# Fitting an antibody to a polar cupin surface

A surface of polar loops poses a chemical problem: its amides and charged groups are already well served by water, and a binder must repay each one it buries. The target here, the C-terminal cupin domain of a bacterial type II phosphomannose isomerase, presents such a surface to an antibody Fv. All structures and outcomes below are computed, not measured.

Target sequence: MSSSHEDRPWGSFDVLVDASHTKVKRLTVNPGQRLSLQSHKLRDEHWVVVAGTAEVTLDDETLVLSYGQHVYVRRGAKHRIACKGDSQLEIIEVQTGDGFPEEDIVRYSDDYHRAG

Starting Fv: VH: EVQLQESGPSLVKPSQTLSLTCSVTGDSVSKQQWSWIRKFPGNKLEYMGYINPNGKTFYHPSLKSRISITRDTSKNQHYLQLSSVTTEDTATYYCANTALSYWGEGTLVTVSA VL: DIVLTQSPATLSVTPGDSVSLSCRASQSVDEFLHWYQQKSHESPRLLIKYTSDSMSGIPSRFSGSGSGTDFTLSINSVETEDFGMYFCQQDSELHLTFGGGTKLEIK

A model of the two together, with the target as the first chain:
């Protein structure tokens, strides 16, 4: 098993598994931070909250996930993870599907204008 | 509620090391990323850097040779050291949380001969 | 470095006026543009996060808009407590930067 670590303004992630059939990441999201809204067409993602609380945008829904809860992100769905509360959010993300290239990611910067 | 308080000397001579303490209450210093920011005369804000929960640091490139951010988890404090100061380092220094949503009161440090 | 250019440098207004403060980024920062208010002798106060998300307790007269490189903070019907400095800040990259600020002052 190999791992790597990358820092981001919102926190960090570790790649725990990087294989042809799956990629597994641990995402750490700091309080008050969120990732970009995005979608991808080649992969599904499975998110399990292992610390803290997540606010998840999934298409038109907003979900709040606590320790041990999970969500399935199907291909094509618009999604975003945000850390809710005062403690770091930690999510184990399992990627499955037809491949995991970075060019598969679509980011929605203009979607920030949706009604709040 | 998270509260932050800067402390340290208000006057430092050129070429010396500026040392400041940020005391944290309402959260553990080891659970978040903690930042230092300074405000120069003339209202220019500069992000100086951070220390994250695993102890790794990030520093503004222009400060990298002179800055050190550290922490003491037993005292729930984090620290800024800035070496070889000049009068251009005169500023109000703030500590803040990851989101920059909680800021300390700030402490003015004047560098003067 | 991502440079944030705020304009105007100073706005002199009468309470009740509506104003817009501009922040322009040297490259796209997506949604990762935030607004702060700093009154005399106070610490910066986060008003708007992620372009348009108002923080809890911020009066509804404050709103943010924009995308990519061009962002606006709007204050509808300025009140006397609103005078002070306003800064934009980006965190699309690890090297966080602030704008030069706009001073909102009484006419």
């Amino acid at each position: 098993m190999s791992s790597s670590h990358e820092d981001r303004p919102w926190g960090s992630f570790d790649v725990l598994v990087d294989a042809s059939h799956t990629k597994v990441k641990r995402l750490t999201v700091n309080p008050g931070q969120r990732l970009s809204l995005q979608s991808h067409k080649l992969r599904d993602e499975h998110w399990v909250v292992v610390a803290g609380t997540a606010e998840v945008t999934l298409d038109d829904e907003t979900l709040v996930l606590s320790y041990g809860q999970h969500v399935y992100v199907r291909r094509g769905a618009k999604h975003r993870i945000a850390c809710k509360g005062d403690s770091q959010l930690e999510i184990i993300e399992v990627q499955t599907g037809d491949g995991f290239p970075e060019e598969d990611i679509v980011r929605y910067s203009d979607d920030y204008h949706r009604a709040g | 509620e998270v509260q932050l308080q800067e402390s340290g000397p208000s006057l430092v001579k050129p070429s010396q090391t500026l040392s400041l303490t940020c005391s944290v209450t309402g959260d553990s210093v080891s659970k978040q990323q903690w930042s230092w920011i300074r405000k120069f005369p003339g209202n220019k804000l500069e992000y100086m850097g951070y220390i994250n929960p695993n102890g790794k640091t990030f520093y503004h490139p222009s400060l990298k040779s002179r800055i050190s951010i550290t922490r003491d988890t037993s005292k729930n404090q984090h620290y800024l050291q800035l070496s070889s100061v000049t009068t251009e380092d005169t500023a109000t220094y703030y500590c803040a949380n990851t989101a920059l949503s909680y800021w300390g009161e700030g402490t003015l440090v004047t560098v003067s001969a | 470095d991502i440079v944030l250019t705020q304009s105007p440098a100073t706005l002199s207004v009468t309470p009740g006026d509506s104003v817009s403060l501009s922040c322009r980024a040297s490259q796209s920062v997506d949604e990762f543009l935030h607004w702060y208010q700093q009154k005399s002798h106070e610490s910066p106060r986060l008003l708007i996060k992620y372009t348009s998300d108002s923080m809890s307790g911020i009066p509804s007269r404050f709103s943010g808009s924009g995308s990519g490189t061009d962002f606006t903070l709007s204050i509808n019907s300025v009140e006397t407590e609103d005078f002070g400095m306003y800064f934009c800040q980006q965190d699309s990259e690890l090297h966080l930067t602030f704008g030069g600020g706009t001073k909102l002052e009484i006419k």

Numbering runs sequentially along each chain rather than by an antibody scheme. Binder residues carry the prefix VH or VL; unprefixed residues belong to the target. Each variant is compared with the parent sequence, the best design so far.

## CDR-L2 and CDR-H2

VL Y50->N makes predicted binding about the same, and the parent sequence stays. Tyrosine lies against R34 and hydrogen-bonds to the backbone of G32 and R34. The shorter asparagine keeps only the packing, suggesting that those bonds gain little over water.

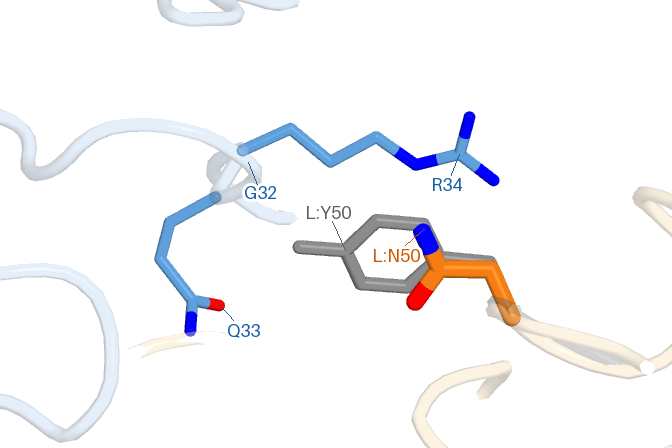
VL Y50->N beside target G32, Q33 and R34, with the old side chain gray, the new one orange and target residues blue. These views use one predicted model apiece and draw its polar contacts as dashes; the text goes by what most predictions agree on, which may be fewer bonds.

The binder is next altered by VH N54->Y, VH K56->Y and VL Y50->I. Its modelled grip is greatly loosened, and the variant is dropped. VH N54 has no lasting contact to lose, but the other mutations remove the lysine that pairs with D7 and the hydroxyl of VL Y50. No reliable binding mode emerges, so the cause remains open.

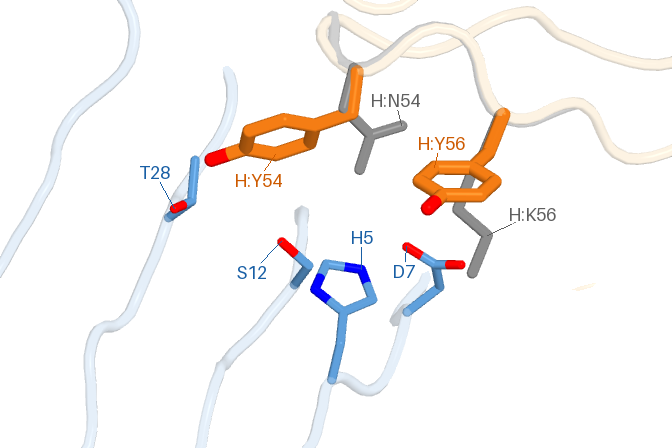
VH K56->Y and VH N54->Y, laid onto the earlier design's pose, near target H5, D7, S12 and T28.

## Around the N30 to Q33 loop

Following VH T98->S, VH A99->G and VL F32->L, the binder is expected to bind far more weakly, and the set is discarded. In the parent sequence, VH T98 rests on N30 and Q33, VH A99 grazes the same loop, and VL F32, in CDR-L1, covers S36. All three shrink, and glycine adds flexibility. The variant cannot be placed with confidence, nor any one mutation blamed.

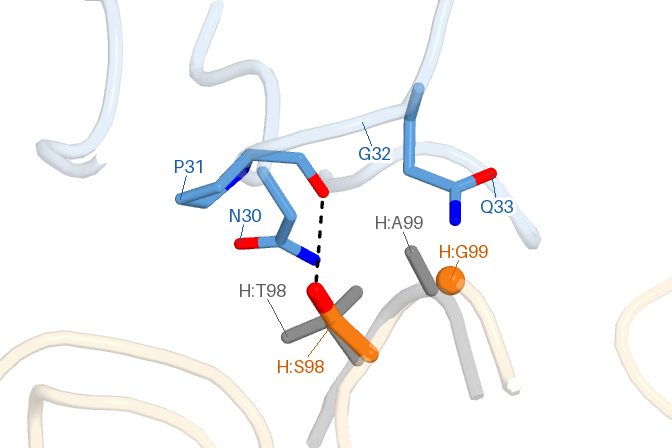
VH T98->S and VH A99->G beside target N30, P31, G32 and Q33.

Against the parent sequence, VL M55->L is predicted to leave the binder essentially unchanged, and it is not kept. Neither side chain at this CDR-L2 position makes steady contact with the target. The distant salt bridge from VH K56 to D7 disappears without evident cost.

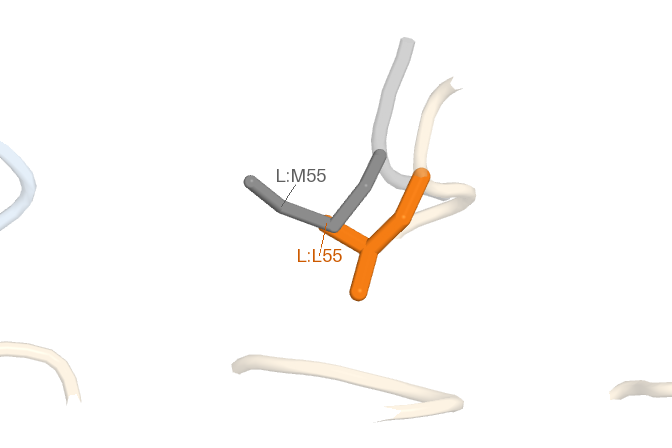
VL M55->L, with no target residue close enough to be drawn.

VH T98->S on its own makes predicted binding much stronger, giving a new parent sequence. Threonine only packs against N30 and Q33; serine stays against N30 and hydrogen-bonds to Q33. VH A99 also settles onto Q33, and VH Q32 bonds to the D86 backbone, although the D7 salt bridge is absent. Removing a methyl group probably lets CDR-H3 sit closer and aim its hydroxyl. The earlier triple's loss therefore seems to involve its other mutations.

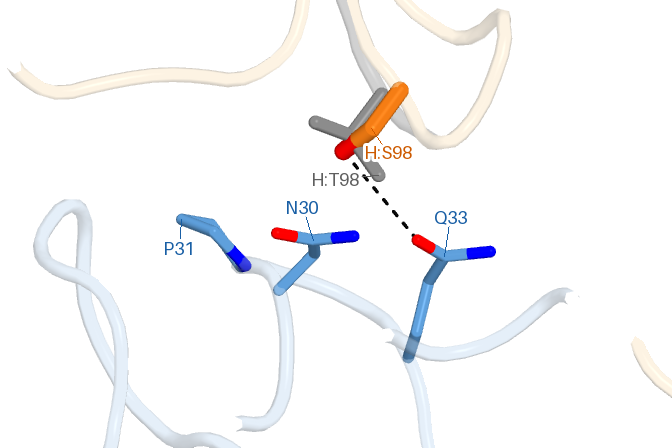
VH T98->S beside target N30, P31 and Q33.

With VL D91->E, the modelled grip tightens, and the mutation joins the parent sequence. Aspartate at this CDR-L3 position only brushes P9 and Q33, whereas glutamate hydrogen-bonds to Q33. The extra methylene apparently supplies reach without changing charge. VH S98 gains a bond to N30 as well, so both chains now engage this loop's amides.

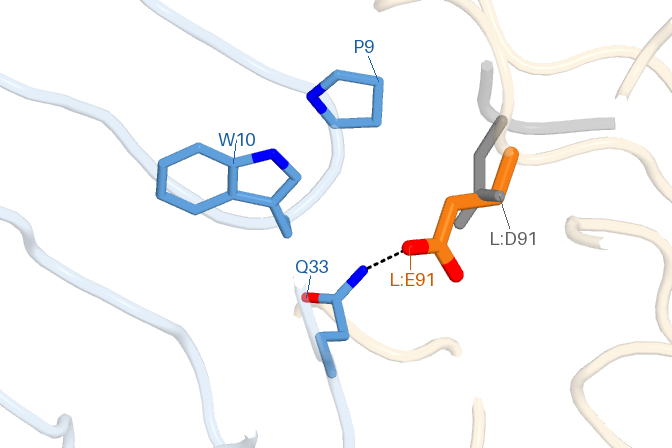
VL D91->E beside target P9, W10 and Q33.

Following VH A99->V, the binder is expected to bind far more weakly, so alanine stays. Valine still contacts Q33, but neighbouring VH S98 loses its bond to N30. A branched side chain probably crowds the closely fitted loop.

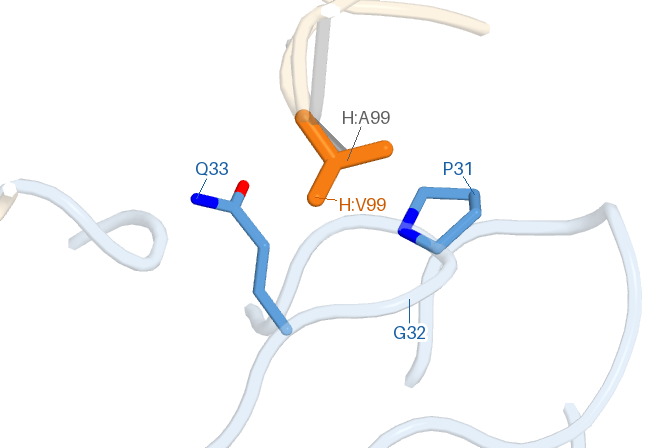
VH A99->V beside target P31, G32 and Q33.

Together, VH N54->R, VL E91->I and VL S92->N are predicted to leave a much poorer binder, and none is retained. Where VH N54 only skims H5, arginine forms a salt bridge with D14 but approaches the like-charged R26. VL 92 grazes P9 either way. Isoleucine cannot hydrogen-bond to Q33, and VH S98 loses its bonds to N30 and Q33. These losses plausibly outweigh new bonds elsewhere, including one from VH Y50 to D7.

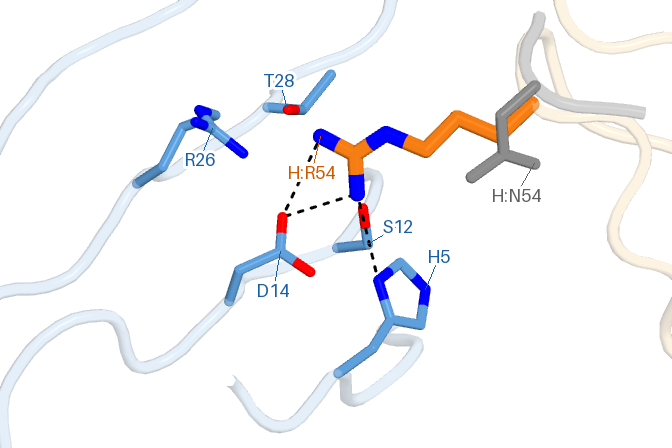
VH N54->R among target H5, S12, D14, R26 and T28.

Combining VH P53->E, VH S98->K and VL E91->V makes predicted binding far weaker, and the parent sequence stands. The mutations replace the proline resting on Q88 and both side chains that hydrogen-bond to Q33. Lysine may be too long for the serine's place, but the model finds no dependable arrangement in which to judge this.

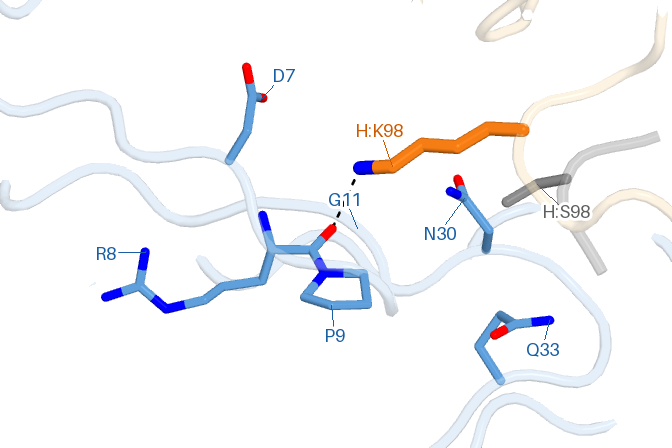
VH S98->K near target D7, R8, P9, N30 and Q33.

## R34 and the neighbouring loops

The binder is altered by VL D53->P. Its computed grip is loosened, and aspartate is retained. The CDR-L2 salt bridge with R34 vanishes, as does the bond from VH S98 to N30, while VL S67 comes to rest on Y112. The lost charge is a likely cause, though proline may also distort the loop.

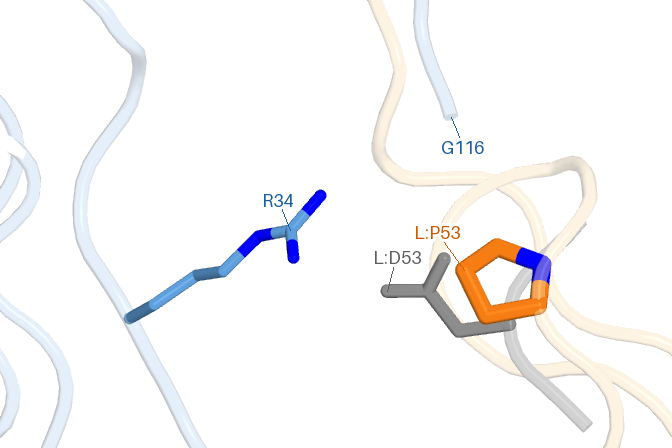
VL D53->P near target R34 and G116.

Following VH N54->G, VL F32->V and VL E91->F, the binder is expected to bind much more weakly, and the variant is set aside. Glycine gives up a faint contact with H5, and valine no longer reaches S36. The new phenylalanine lies against P9 but offers Q33 no hydrogen bond, and VH S98 loses its bonds too. Added nonpolar contact does not appear to compensate.

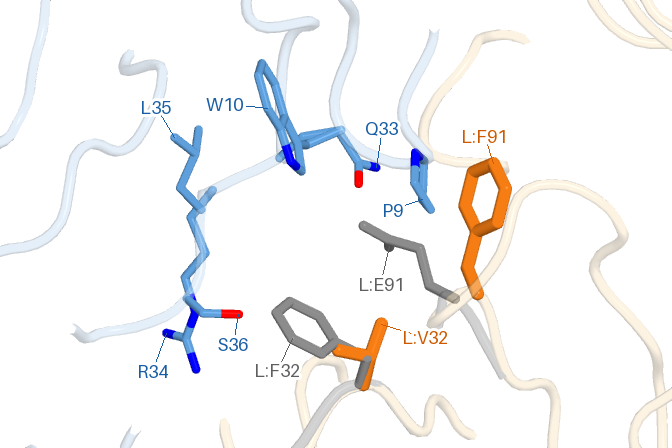
VL E91->F and VL F32->V near target P9, W10, Q33, R34, L35 and S36.

VH Q32->N, VH A99->S and VL E91->N are jointly predicted to leave a far poorer binder, and are not carried forward. VH N32 keeps the contacts with P31 and D86, and VL N91 still bonds to Q33. However, VH 99 shifts from Q33 to G32, and VH S98 trades its original bonds for ones involving backbone atoms, at P31 and Q33. Hydrogen bonds remain plentiful, so their geometry may matter more than their number.

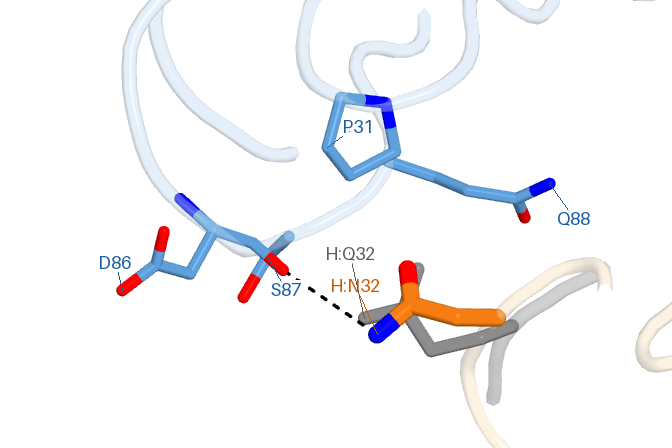
VH Q32->N beside target P31, D86, S87 and Q88.

VH S98->L makes predicted binding much weaker, and serine stays. Leucine has no hydroxyl for N30 and Q33, and brings bulk to a spot where even threonine fares worse than serine. No convincing complex is obtained.

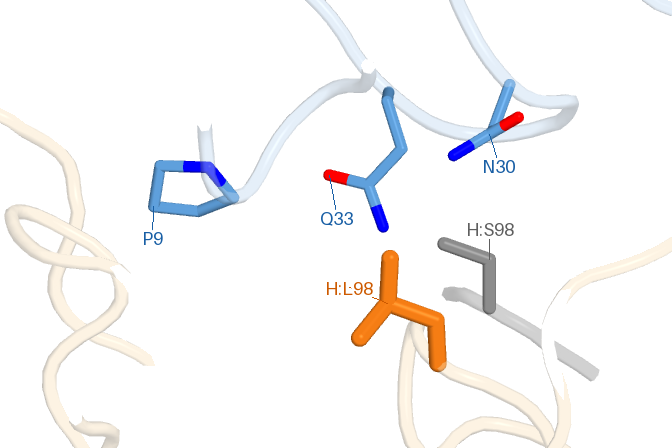
VH S98->L beside target P9, N30 and Q33.

With VH S98->W, the modelled grip is greatly loosened, and the mutation is rejected. The complex again has no well-defined geometry. Tryptophan can donate a hydrogen bond, but its ring presumably cannot fit where serine meets the two amides.

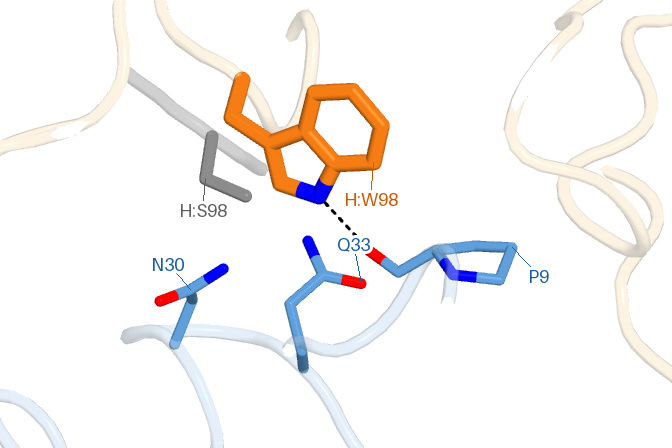
VH S98->W beside target P9, N30 and Q33.

## The rim of the site

Following VH D27->E, VL D30->N and VL S52->Y, the binder is expected to bind far more weakly, and all three are dropped. In the parent sequence, VH D27 and VL S52 only graze D86 and H113 respectively, while VL D30 hydrogen-bonds to S109. The variant's placement is uncertain, and these modest contacts do not explain so large a loss.

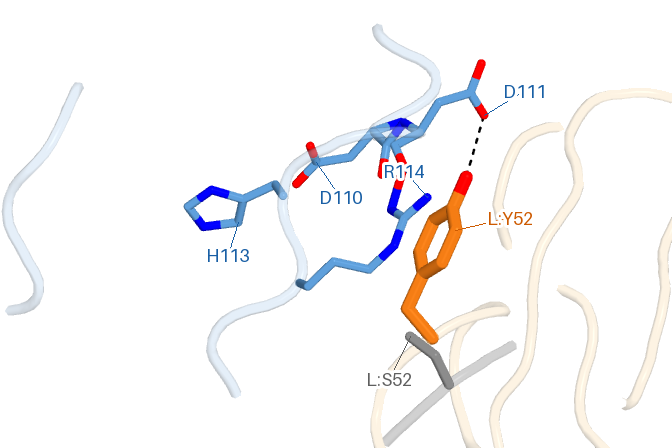
VL S52->Y near target D110, D111, H113 and R114.

VL D30->Y is predicted to leave the binder about as good as the parent sequence, which is kept. Tyrosine exchanges the S109 hydrogen bond for packing against R107 and S109. Elsewhere, VH Y50 reaches D7 and VL F32 meets L35, while VL L94 leaves P9. The gains and losses seem to balance.

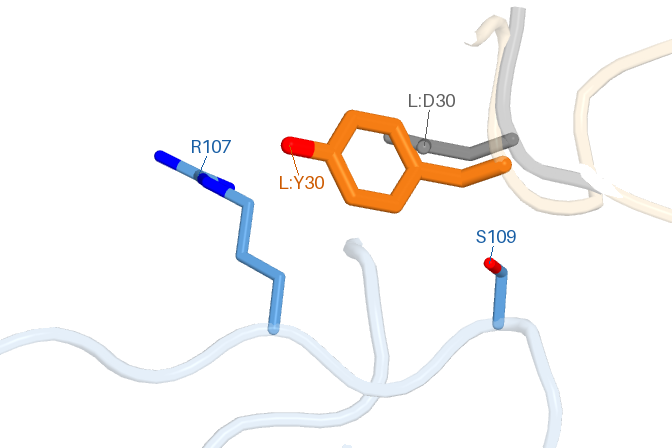
VL D30->Y beside target R107 and S109.

Together, VH N54->K, VH K56->R and VL D53->E make predicted binding stronger, and all enter the parent sequence. VH K54 makes no steady contact. VH R56 lies against H5 and hydrogen-bonds to it, replacing the lysine's intermittent salt bridge with D7. VL E53 preserves the pairing with R34, and VL Y50 regains its bond to the G32 backbone. The H5 contact is a plausible contributor, but no variant separates the three mutations.

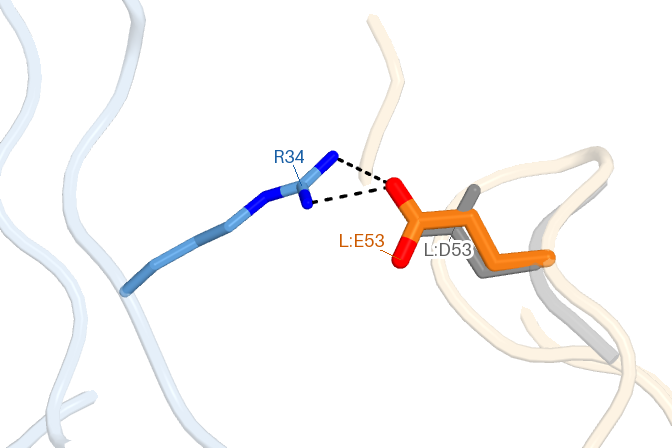
VL D53->E beside target R34.

The binder is altered by VL D30->E. Its computed grip stays much as it was, and aspartate remains. In this parent sequence, aspartate only skims R107 and S109; glutamate forms a salt bridge with R107, hydrogen-bonds to S36 and rests on S109. Water may compete well enough at this edge to cancel the benefit.

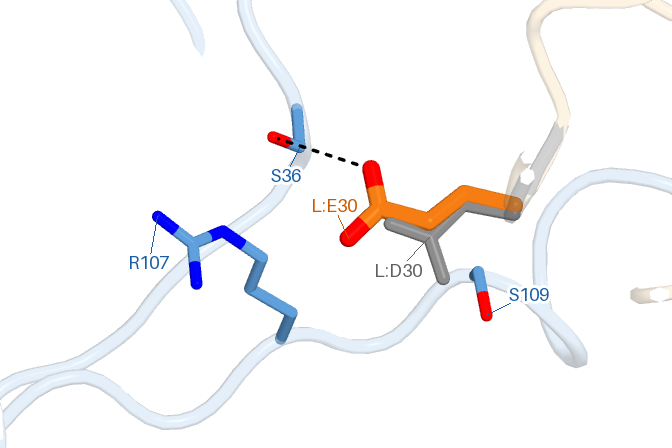
VL D30->E beside target S36, R107 and S109.

## The whole interface

The best design carries VH N54->K, VH K56->R, VH T98->S, VL D53->E and VL D91->E. It is predicted to bind far better than the starting Fv, with a confidently modelled interface.

Final Fv: VH: EVQLQESGPSLVKPSQTLSLTCSVTGDSVSKQQWSWIRKFPGNKLEYMGYINPKGRTFYHPSLKSRISITRDTSKNQHYLQLSSVTTEDTATYYCANSALSYWGEGTLVTVSA VL: DIVLTQSPATLSVTPGDSVSLSCRASQSVDEFLHWYQQKSHESPRLLIKYTSESMSGIPSRFSGSGSGTDFTLSINSVETEDFGMYFCQQESELHLTFGGGTKLEIK

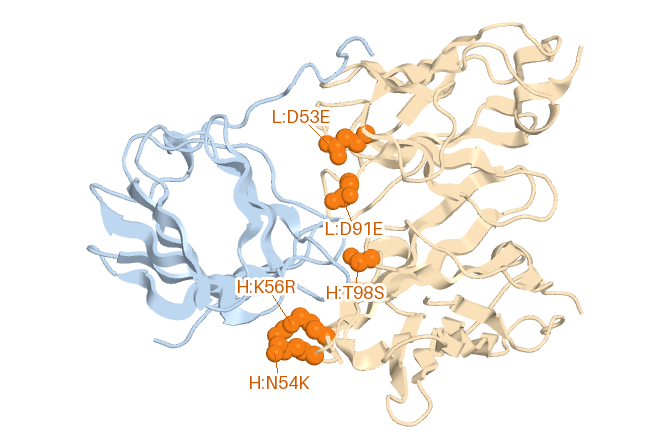
The final complex, with the target pale blue, the binder pale orange and side chains that differ from the start shown as orange spheres.

The predictions favor a close polar fit around N30 and Q33: a small hydroxyl at VH 98, alanine at VH 99, and glutamate at VL 91, long enough to reach Q33. VH Q33 adds a hydrogen bond to the target's N30.

Around this centre, the model favors acids facing the target's arginines, with VL E53 at R34 and VL E31 at R34 and R80. Supporting contacts come from VH R56 at H5, VH Q32 at the D86 backbone, VH P53 on Q88, VL F32 on S36 and VL L94 along D7 to P9. VL 30, VL 50 and VL 55 tolerate the single substitutions tried, with no clear gain.

The predictions argue against bulk or branching at VH 98 and VH 99, and against proline at VL 53. Nonpolar residues at VL 91 also look unpromising, although they appear only alongside other mutations. A new salt bridge or packing contact seems worth little if it disturbs the hydrogen bonds to N30 and Q33.